Q: The target is a GreA/GreB family elongation factor from Gammaproteobacteria: MPTLNIIADTPADQERVFFSAWVLLENDKGEELLYRIMGADEFEMDKRYISLDSPLAQALLKKTFADQVQIRNEFQEIQYTVVDIQYGTEFIAD

The starting binder is a nanobody, numbered sequentially rather than by an antibody scheme: QVQLQESGGGLVQAGGSLRLSCAASGNISKYSAMGWYRQAPGKEREFVAAINHNGRTAYADSVKGRFTISRDNAKNTVYLQMNSLKPEDTAVYYCASLGLGYWGQGTQVTVSS

The predicted pose of the binder on its target:
Amino acid sequence: MPTLNIIADTPADQERVFFSAWVLLENDKGEELLYRIMGADEFEMDKRYISLDSPLAQALLKKTFADQVQIRNEFQEIQYTVVDIQYGTEFIAD
Amino acid sequence: QVQLQESGGGLVQAGGSLRLSCAASGNISKYSAMGWYRQAPGKEREFVAAINHNGRTAYADSVKGRFTISRDNAKNTVYLQMNSLKPEDTAVYYCASLGLGYWGQGTQVTVSS
Repeated sequence: MPTLNIIADTPADQERVFFSAWVLLENDKGEELLYRIMGADEFEMDKRYISLDSPLAQALLKKTFADQVQIRNEFQEIQYTVVDIQYGTEFIAD
Repeated sequence: QVQLQESGGGLVQAGGSLRLSCAASGNISKYSAMGWYRQAPGKEREFVAAINHNGRTAYADSVKGRFTISRDNAKNTVYLQMNSLKPEDTAVYYCASLGLGYWGQGTQVTVSS
């Protein structure tokens, strides 16, 4: 009997940001921010979740360690640097 | 306040090696990513290499296979081992905290042909 290995929500390329990634960011003021990219049905389950549809999540897709993204609003432009990416139910800080 | 202090620069012949060090002090987060940038005269500063707290690394294409970044967390020190140096690697090398915008004073690396 073959063993079924169900790999749910874990992309093959875990070096890049995709759906379900935990992404640790630093902004240009030195603040560290931890988000997980989730669907619209899931983002209210945890305050760290952001919707895949959000401007930040869209900018982060396919990014990897050391990449930078800029998010602009009417008042300012904020630069974020990707400092870590993990997949799984929790982000492991050490 | 984060202070970054580079050392290890100098003059070397093409094909040679140098090791740069960057000592970090002050209130730096254990999650901070550290890296190296360089700036040659008349050119824009460019990314060279970075390492995060988990040891994940990134390199510019121009240095892959020749440069190795490493980190000694006990000493809060990041190293850049530069092998097979080329005249094109001549620049001031800056240590930086990638997210925080802190930079060292820079250390000159000169590669003669």

Where do they meet?

A: The nanobody covers target strands bearing E26, E32, A66, T81, V83 and D84, plus loop residues E15 and F65. Its CDR2 gathers around F65 and D84, CDR1 reaches E26 and E32, and CDR3 lies over A66, T81 and E26. All structures and binding outcomes here are computed predictions, not measurements.

Q: Call the best design so far the template. In CDR3, G99 grazes the target around E26, and L100 packs against target E26 and G30. Following G99->V and L100->R, how does binding compare?

A: It is predicted to be worse, so the template stays. The variant has no reliable pose. Valine may crowd a spot suited to glycine, but the loss of leucine could also matter.

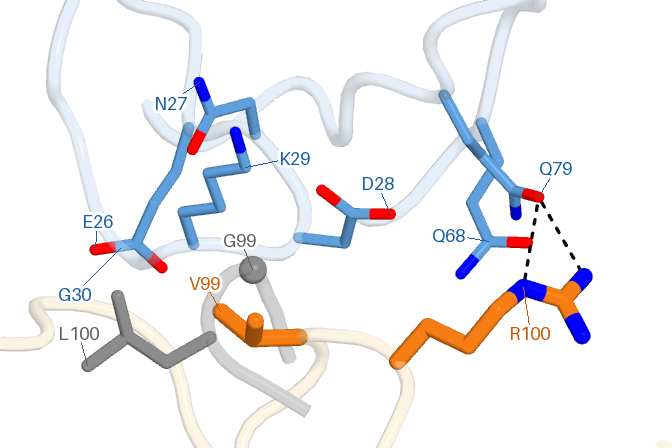
G99->V and L100->R near target E26, D28 and G30, with old side chains gray, new ones orange and target residues blue. These views use one predicted model apiece and draw its polar contacts as dashes; some don't hold up in repeat predictions, and the text doesn't count them.

Q: In CDR2, R56 forms salt bridges with target E15 and D84, lies against F65 and hydrogen-bonds to the I85 backbone. T57 brushes F65. What is the effect of R56->L with T57->I?

A: Neutral, as predicted, and neither is kept. L56 retains only the F65 packing, while I57 still just brushes that ring. A new hydrogen bond from binder N52 to target D84 may offset the lost polar contacts.

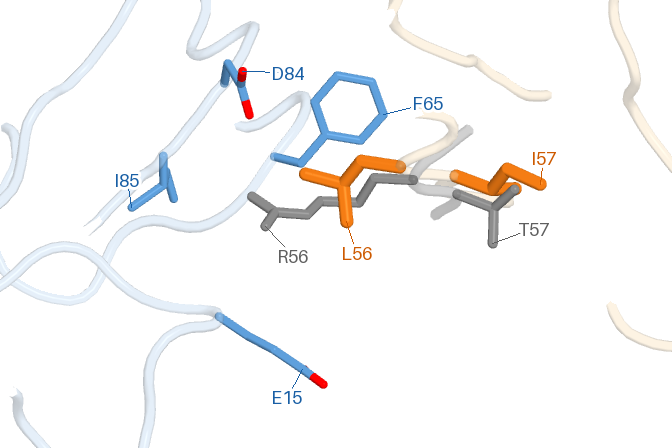
R56->L and T57->I with target E15, F65, D84 and I85.

Q: Binder N54 hydrogen-bonds to target D84, which R56 also engages. Does a variant with N54->R and R56->K bind less or more avidly?

A: Far more avidly, by prediction, and it becomes the template. R54 takes over the salt bridge to D84, while K56 holds on to E15 and F65. Binder S97 gains a hydrogen bond to target E26, and the L98 backbone gains one to T81. Giving each acid its own positive partner plausibly helps, though neither substitution is isolated.

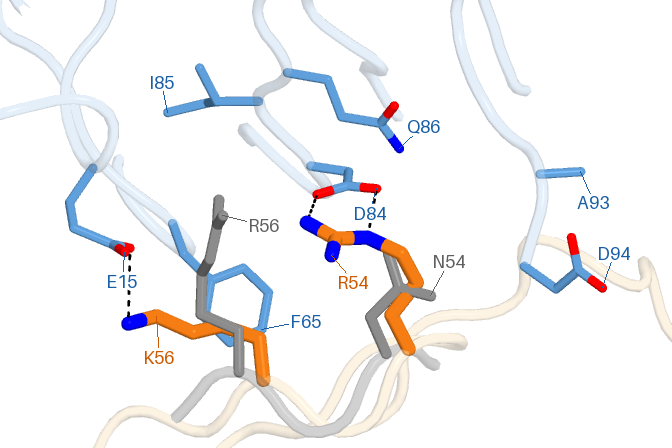
N54->R and R56->K with target E15, F65, D84 and I85.

Q: In CDR1, S29 hydrogen-bonds to target E32, and in CDR2, T57 still skims F65. What is the impact of S29->N and T57->P?

A: Predicted binding strength decreases, and both are dropped. N29 bonds to the target's G30 backbone instead. P57 hardly touches F65, but its neighbor K56 comes off that ring, and the hydrogen bonds from binder S97 and L98 disappear. Proline may distort CDR2.

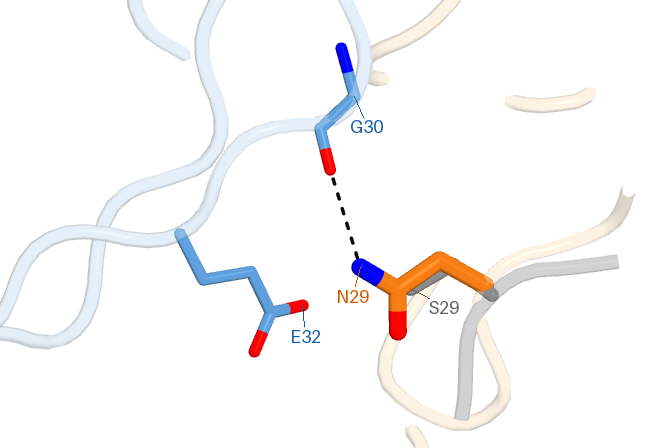
S29->N with target G30 and E32, the old binder laid onto the new pose.

Q: Binder A58 rests on target F65, and the G99 backbone now hydrogen-bonds to target E26. Assume A58->I and G99->R are introduced. Is binding predicted to drop?

A: Yes, steeply, so the template stands. No dependable pose emerges. Arginine might seem a match for E26, but both substitutions add bulk where there is probably little room.

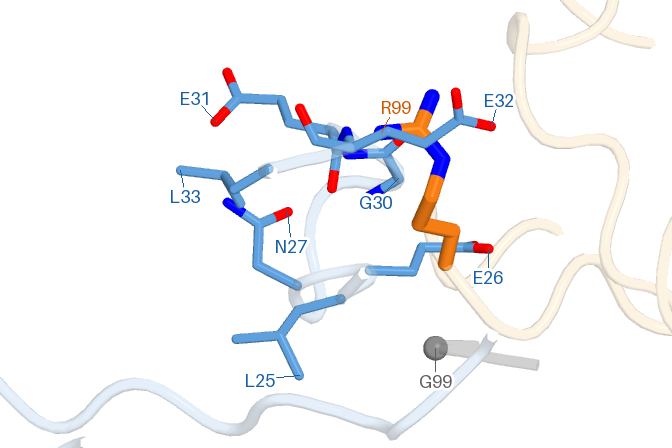
G99->R near target E26, N27 and G30, the variant laid onto the earlier design's pose.

Q: Binder N52 packs against target F65 and hydrogen-bonds to the V83 backbone. Would N52->V, with G99->Y at the E26 contact, be affinity-maturing?

A: No, predicted affinity erodes badly, and neither is kept. The pose is again uncertain. Valine's side chain cannot make asparagine's hydrogen bond, and tyrosine may not fit in glycine's place.

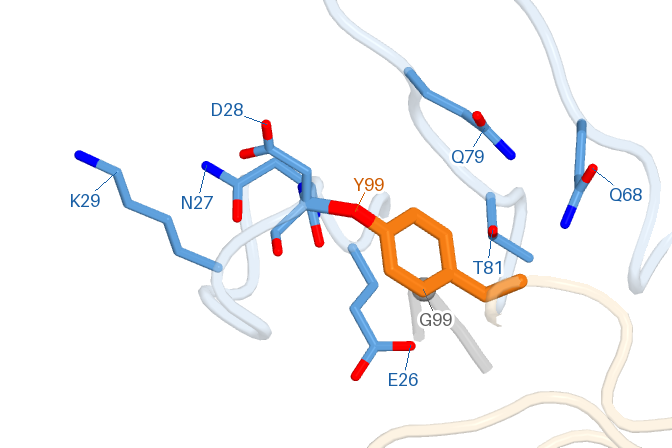
G99->Y near target E26, Q68 and T81.

Q: Binder K56 pairs with target E15 and leans on F65, while G99 bonds to E26. After K56->E and G99->T, how does the variant compare?

A: It is expected to bind far worse and is set aside. E56 puts a negative charge close to target D84, which likely repels it. T99 packs against E26, but the hydrogen bonds to that acid from binder positions 97 and 99 are gone.

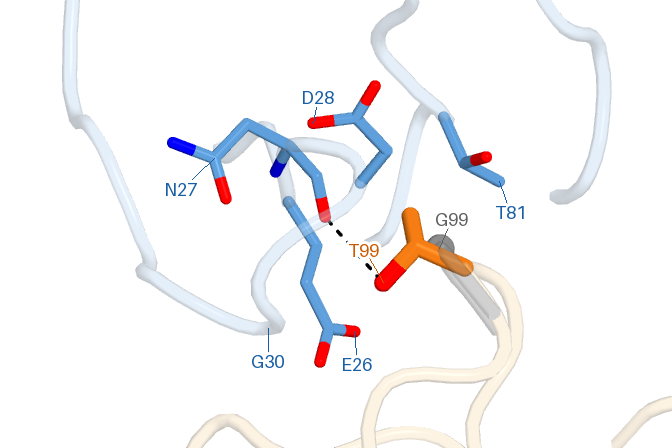
G99->T with target E26, G30 and T81.

Q: Binder A33 touches target V83. L98 packs against target F65, A66 and T81, with a backbone hydrogen bond to T81. What is the effect of A33->V and L98->H?

A: Neutral in the prediction, leaving the template unchanged. V33 touches both F65 and V83, while H98 hydrogen-bonds to Q68 and the A66 backbone. The pose shifts, and binder S32 gains target E26 as S29 loses E32. The gains and losses seem to cancel.

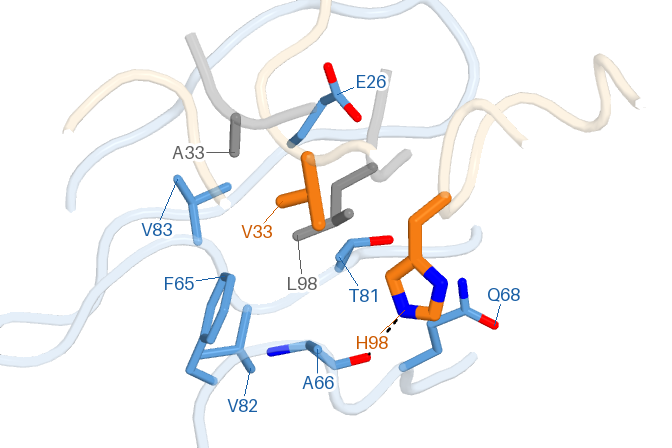
A33->V and L98->H with target F65, A66, Q68, T81 and V83.

Q: Binder G101 lightly touches target D28, K29 and G30, and K56 contacts E15 and F65. With K56->V and G101->D, is binding less or more avid?

A: Less avid, as modelled, so both are discarded. V56 keeps F65 but loses the salt bridge, D101 finds no stable partner, and CDR3's hydrogen bonds to target E26 and T81 vanish. Removing a positive charge and adding a negative one probably suits this acidic surface poorly.

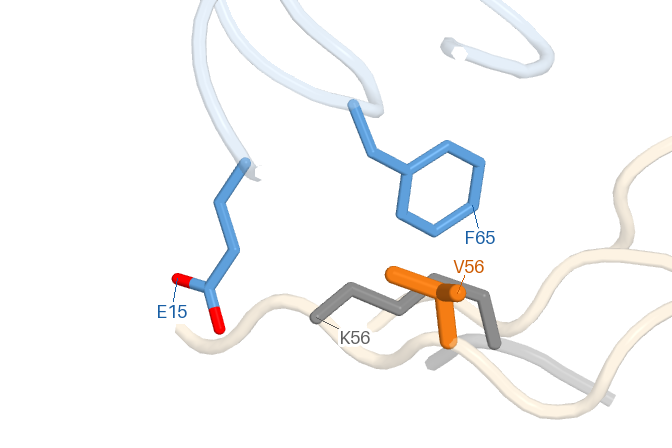
K56->V with target E15 and F65.

Q: Binder I51 only grazes target F65, whereas L98 sits against F65, A66 and T81. What impact do I51->T and L98->I have?

A: Computed binding strength is about the same, and the template stays. T51 remains peripheral, and I98 makes only glancing contacts. New hydrogen bonds from binder Y31 to the target's D94 backbone and from binder S32 to E26 may compensate.

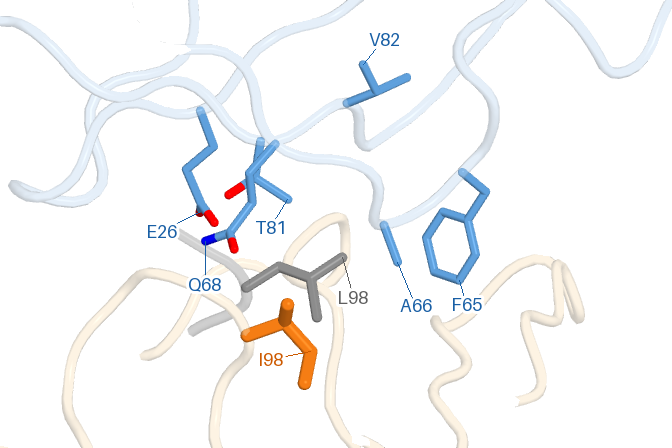
L98->I with target E26, F65, A66 and T81.

Q: Binder A50 and N52 both lie against target F65, and N52 also bonds to the V83 backbone. Is binding predicted to drop with A50->R and N52->M?

A: Yes, sharply, and neither is carried forward. The variant has no trustworthy pose. Long side chains probably overfill the space around F65, and methionine gives up asparagine's hydrogen bond.

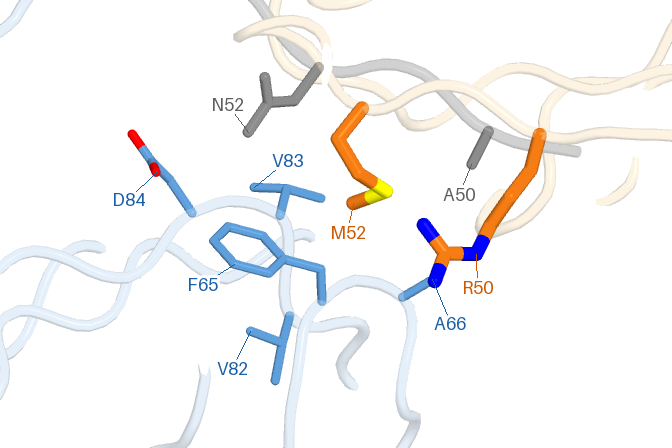
A50->R and N52->M near target F65, V83 and D84.

Q: Binder Y31 packs against target L24, F91 and A93, and H53 against D84. Would Y31->V with H53->R mature affinity?

A: Yes, predicted affinity rises, making this the template. V31 merely grazes target E32, and R53 lies against D94. Binder S32 now hydrogen-bonds to E32 in place of S29, and A33 gains F65. A smaller residue may let CDR1 settle differently, or the added positive charge may help; the pair cannot separate these.

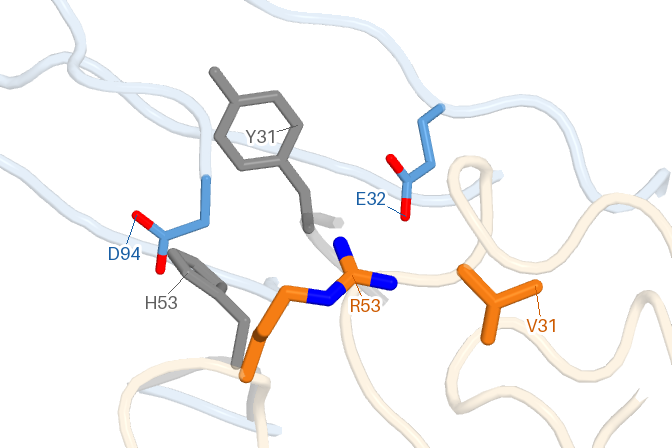
Y31->V and H53->R with target E32 and D94, the old binder laid onto the new pose.

Q: Binder T57 has just a slight contact with target F65. Following T57->P alone, how does binding compare?

A: It is predicted to be far worse, so threonine stays. P57 touches F65 just as lightly, and only binder Y102's contact with target G30 is lost, which hardly explains the drop. Proline lacks a backbone NH and restricts the chain, so it may strain CDR2 here, as in the earlier proline variant.

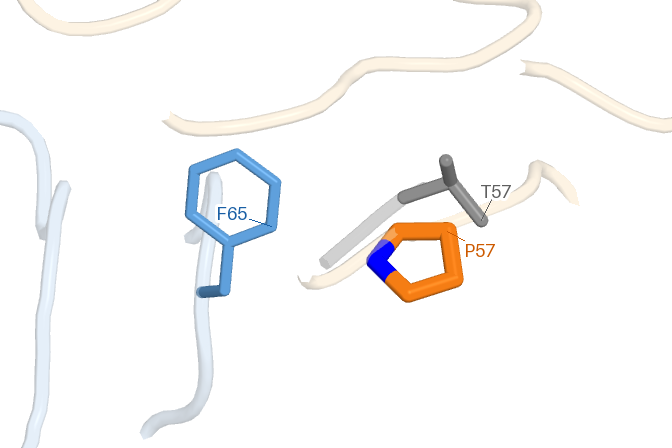
T57->P beside target F65.

Q: Binder L98 now packs against target F65, A66, T81 and V83, keeping its backbone bond to T81. What is the effect of L98->I by itself?

A: Strongly negative in the prediction, so leucine stays. I98 barely reaches the patch, and binder A33 and N52 lose their contacts with target V83. Branching nearer the backbone probably fits poorly. The same substitution loosened this packing before, but the different template or the accompanying I51->T may have masked the cost.

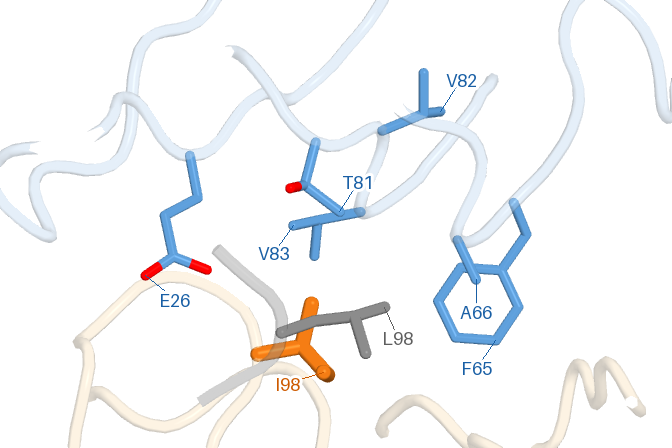
L98->I with target F65, A66, T81 and V83.

Q: Binder V31 skims target E32, and G99 bonds to E26 through its backbone. Does the variant with V31->I and G99->F bind less or more avidly?

A: Far less avidly, by prediction, and it is dropped. I31 has no lasting contact, while F99 packs against target Q68 and T81 without the E26 bond. Every variant replacing G99 fares worse, suggesting that space is tight there, though each carries a second substitution.

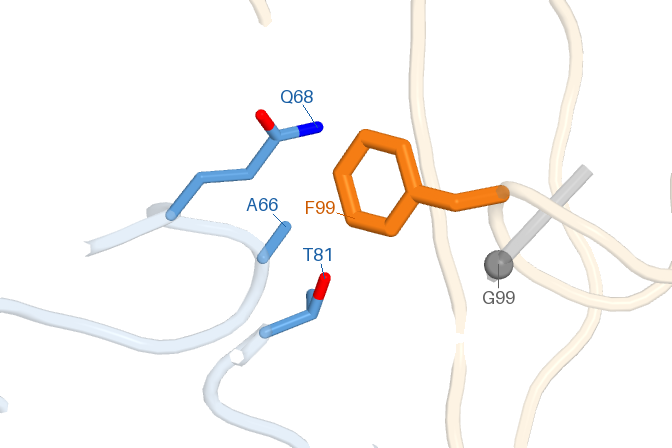
G99->F with target A66, Q68 and T81, the old binder laid onto the new pose.

Q: Binder G101 brushes target E26, D28, K29 and G30. What is the impact of G101->K?

A: Predicted binding strength increases, and the substitution is kept. K101 packs against target K29 and G30, although binder Y102 loses G30 and L98 loses V83. Lysine's long chain probably gives the loop more surface to rest on. Its charge may also suit the nearby acids, though no salt bridge appears.

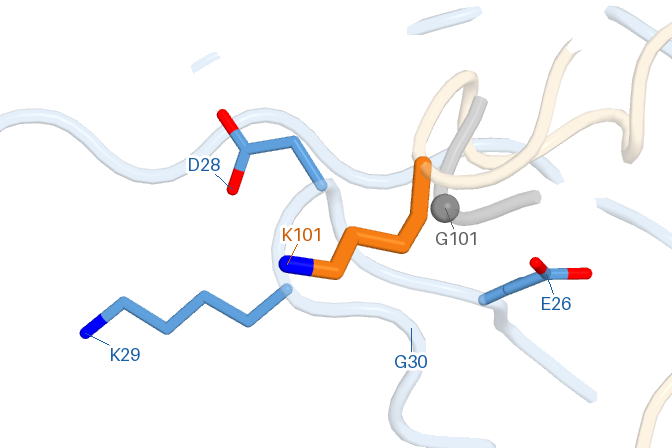
G101->K with target E26, D28, K29 and G30.

Q: Which design is best overall?

A: The one carrying Y31->V, H53->R, N54->R, R56->K and G101->K, which has a confident modelled interface and is predicted to bind far better than the start: QVQLQESGGGLVQAGGSLRLSCAASGNISKVSAMGWYRQAPGKEREFVAAINRRGKTAYADSVKGRFTISRDNAKNTVYLQMNSLKPEDTAVYYCASLGLKYWGQGTQVTVSS

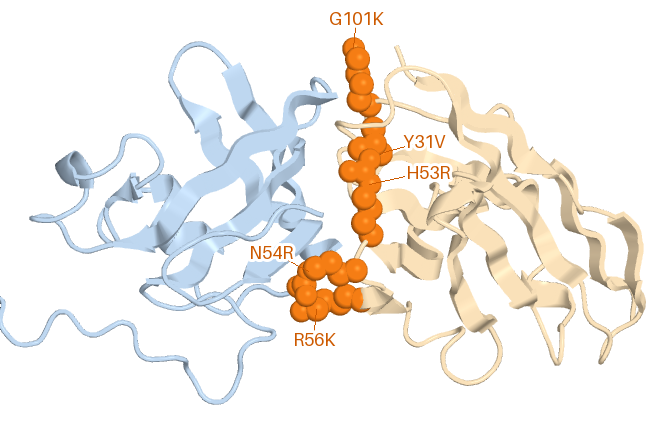
The whole final complex, target pale blue and binder pale orange, with side chains that differ from the start as orange spheres.

Q: What does this target want from a binder?

A: The predictions favor a snug seat for target F65, built from small binder residues A33, A50 and A58 together with N52, K56 and L98. Asparagine at 52 also bonds to the V83 backbone, and leucine at 98 covers A66 and T81.

Around that core, they favor partners for the target's acids: binder R54 for D84, S97 for E26 and S32 for E32. Lysine at 101 suits the target's K29 and G30 edge.

They disfavor proline at binder position 57 and, in the later template, isoleucine at 98. On the weaker evidence of paired substitutions, they also argue against replacing G99, crowding F65 with long side chains, and placing acids at 56 or 101.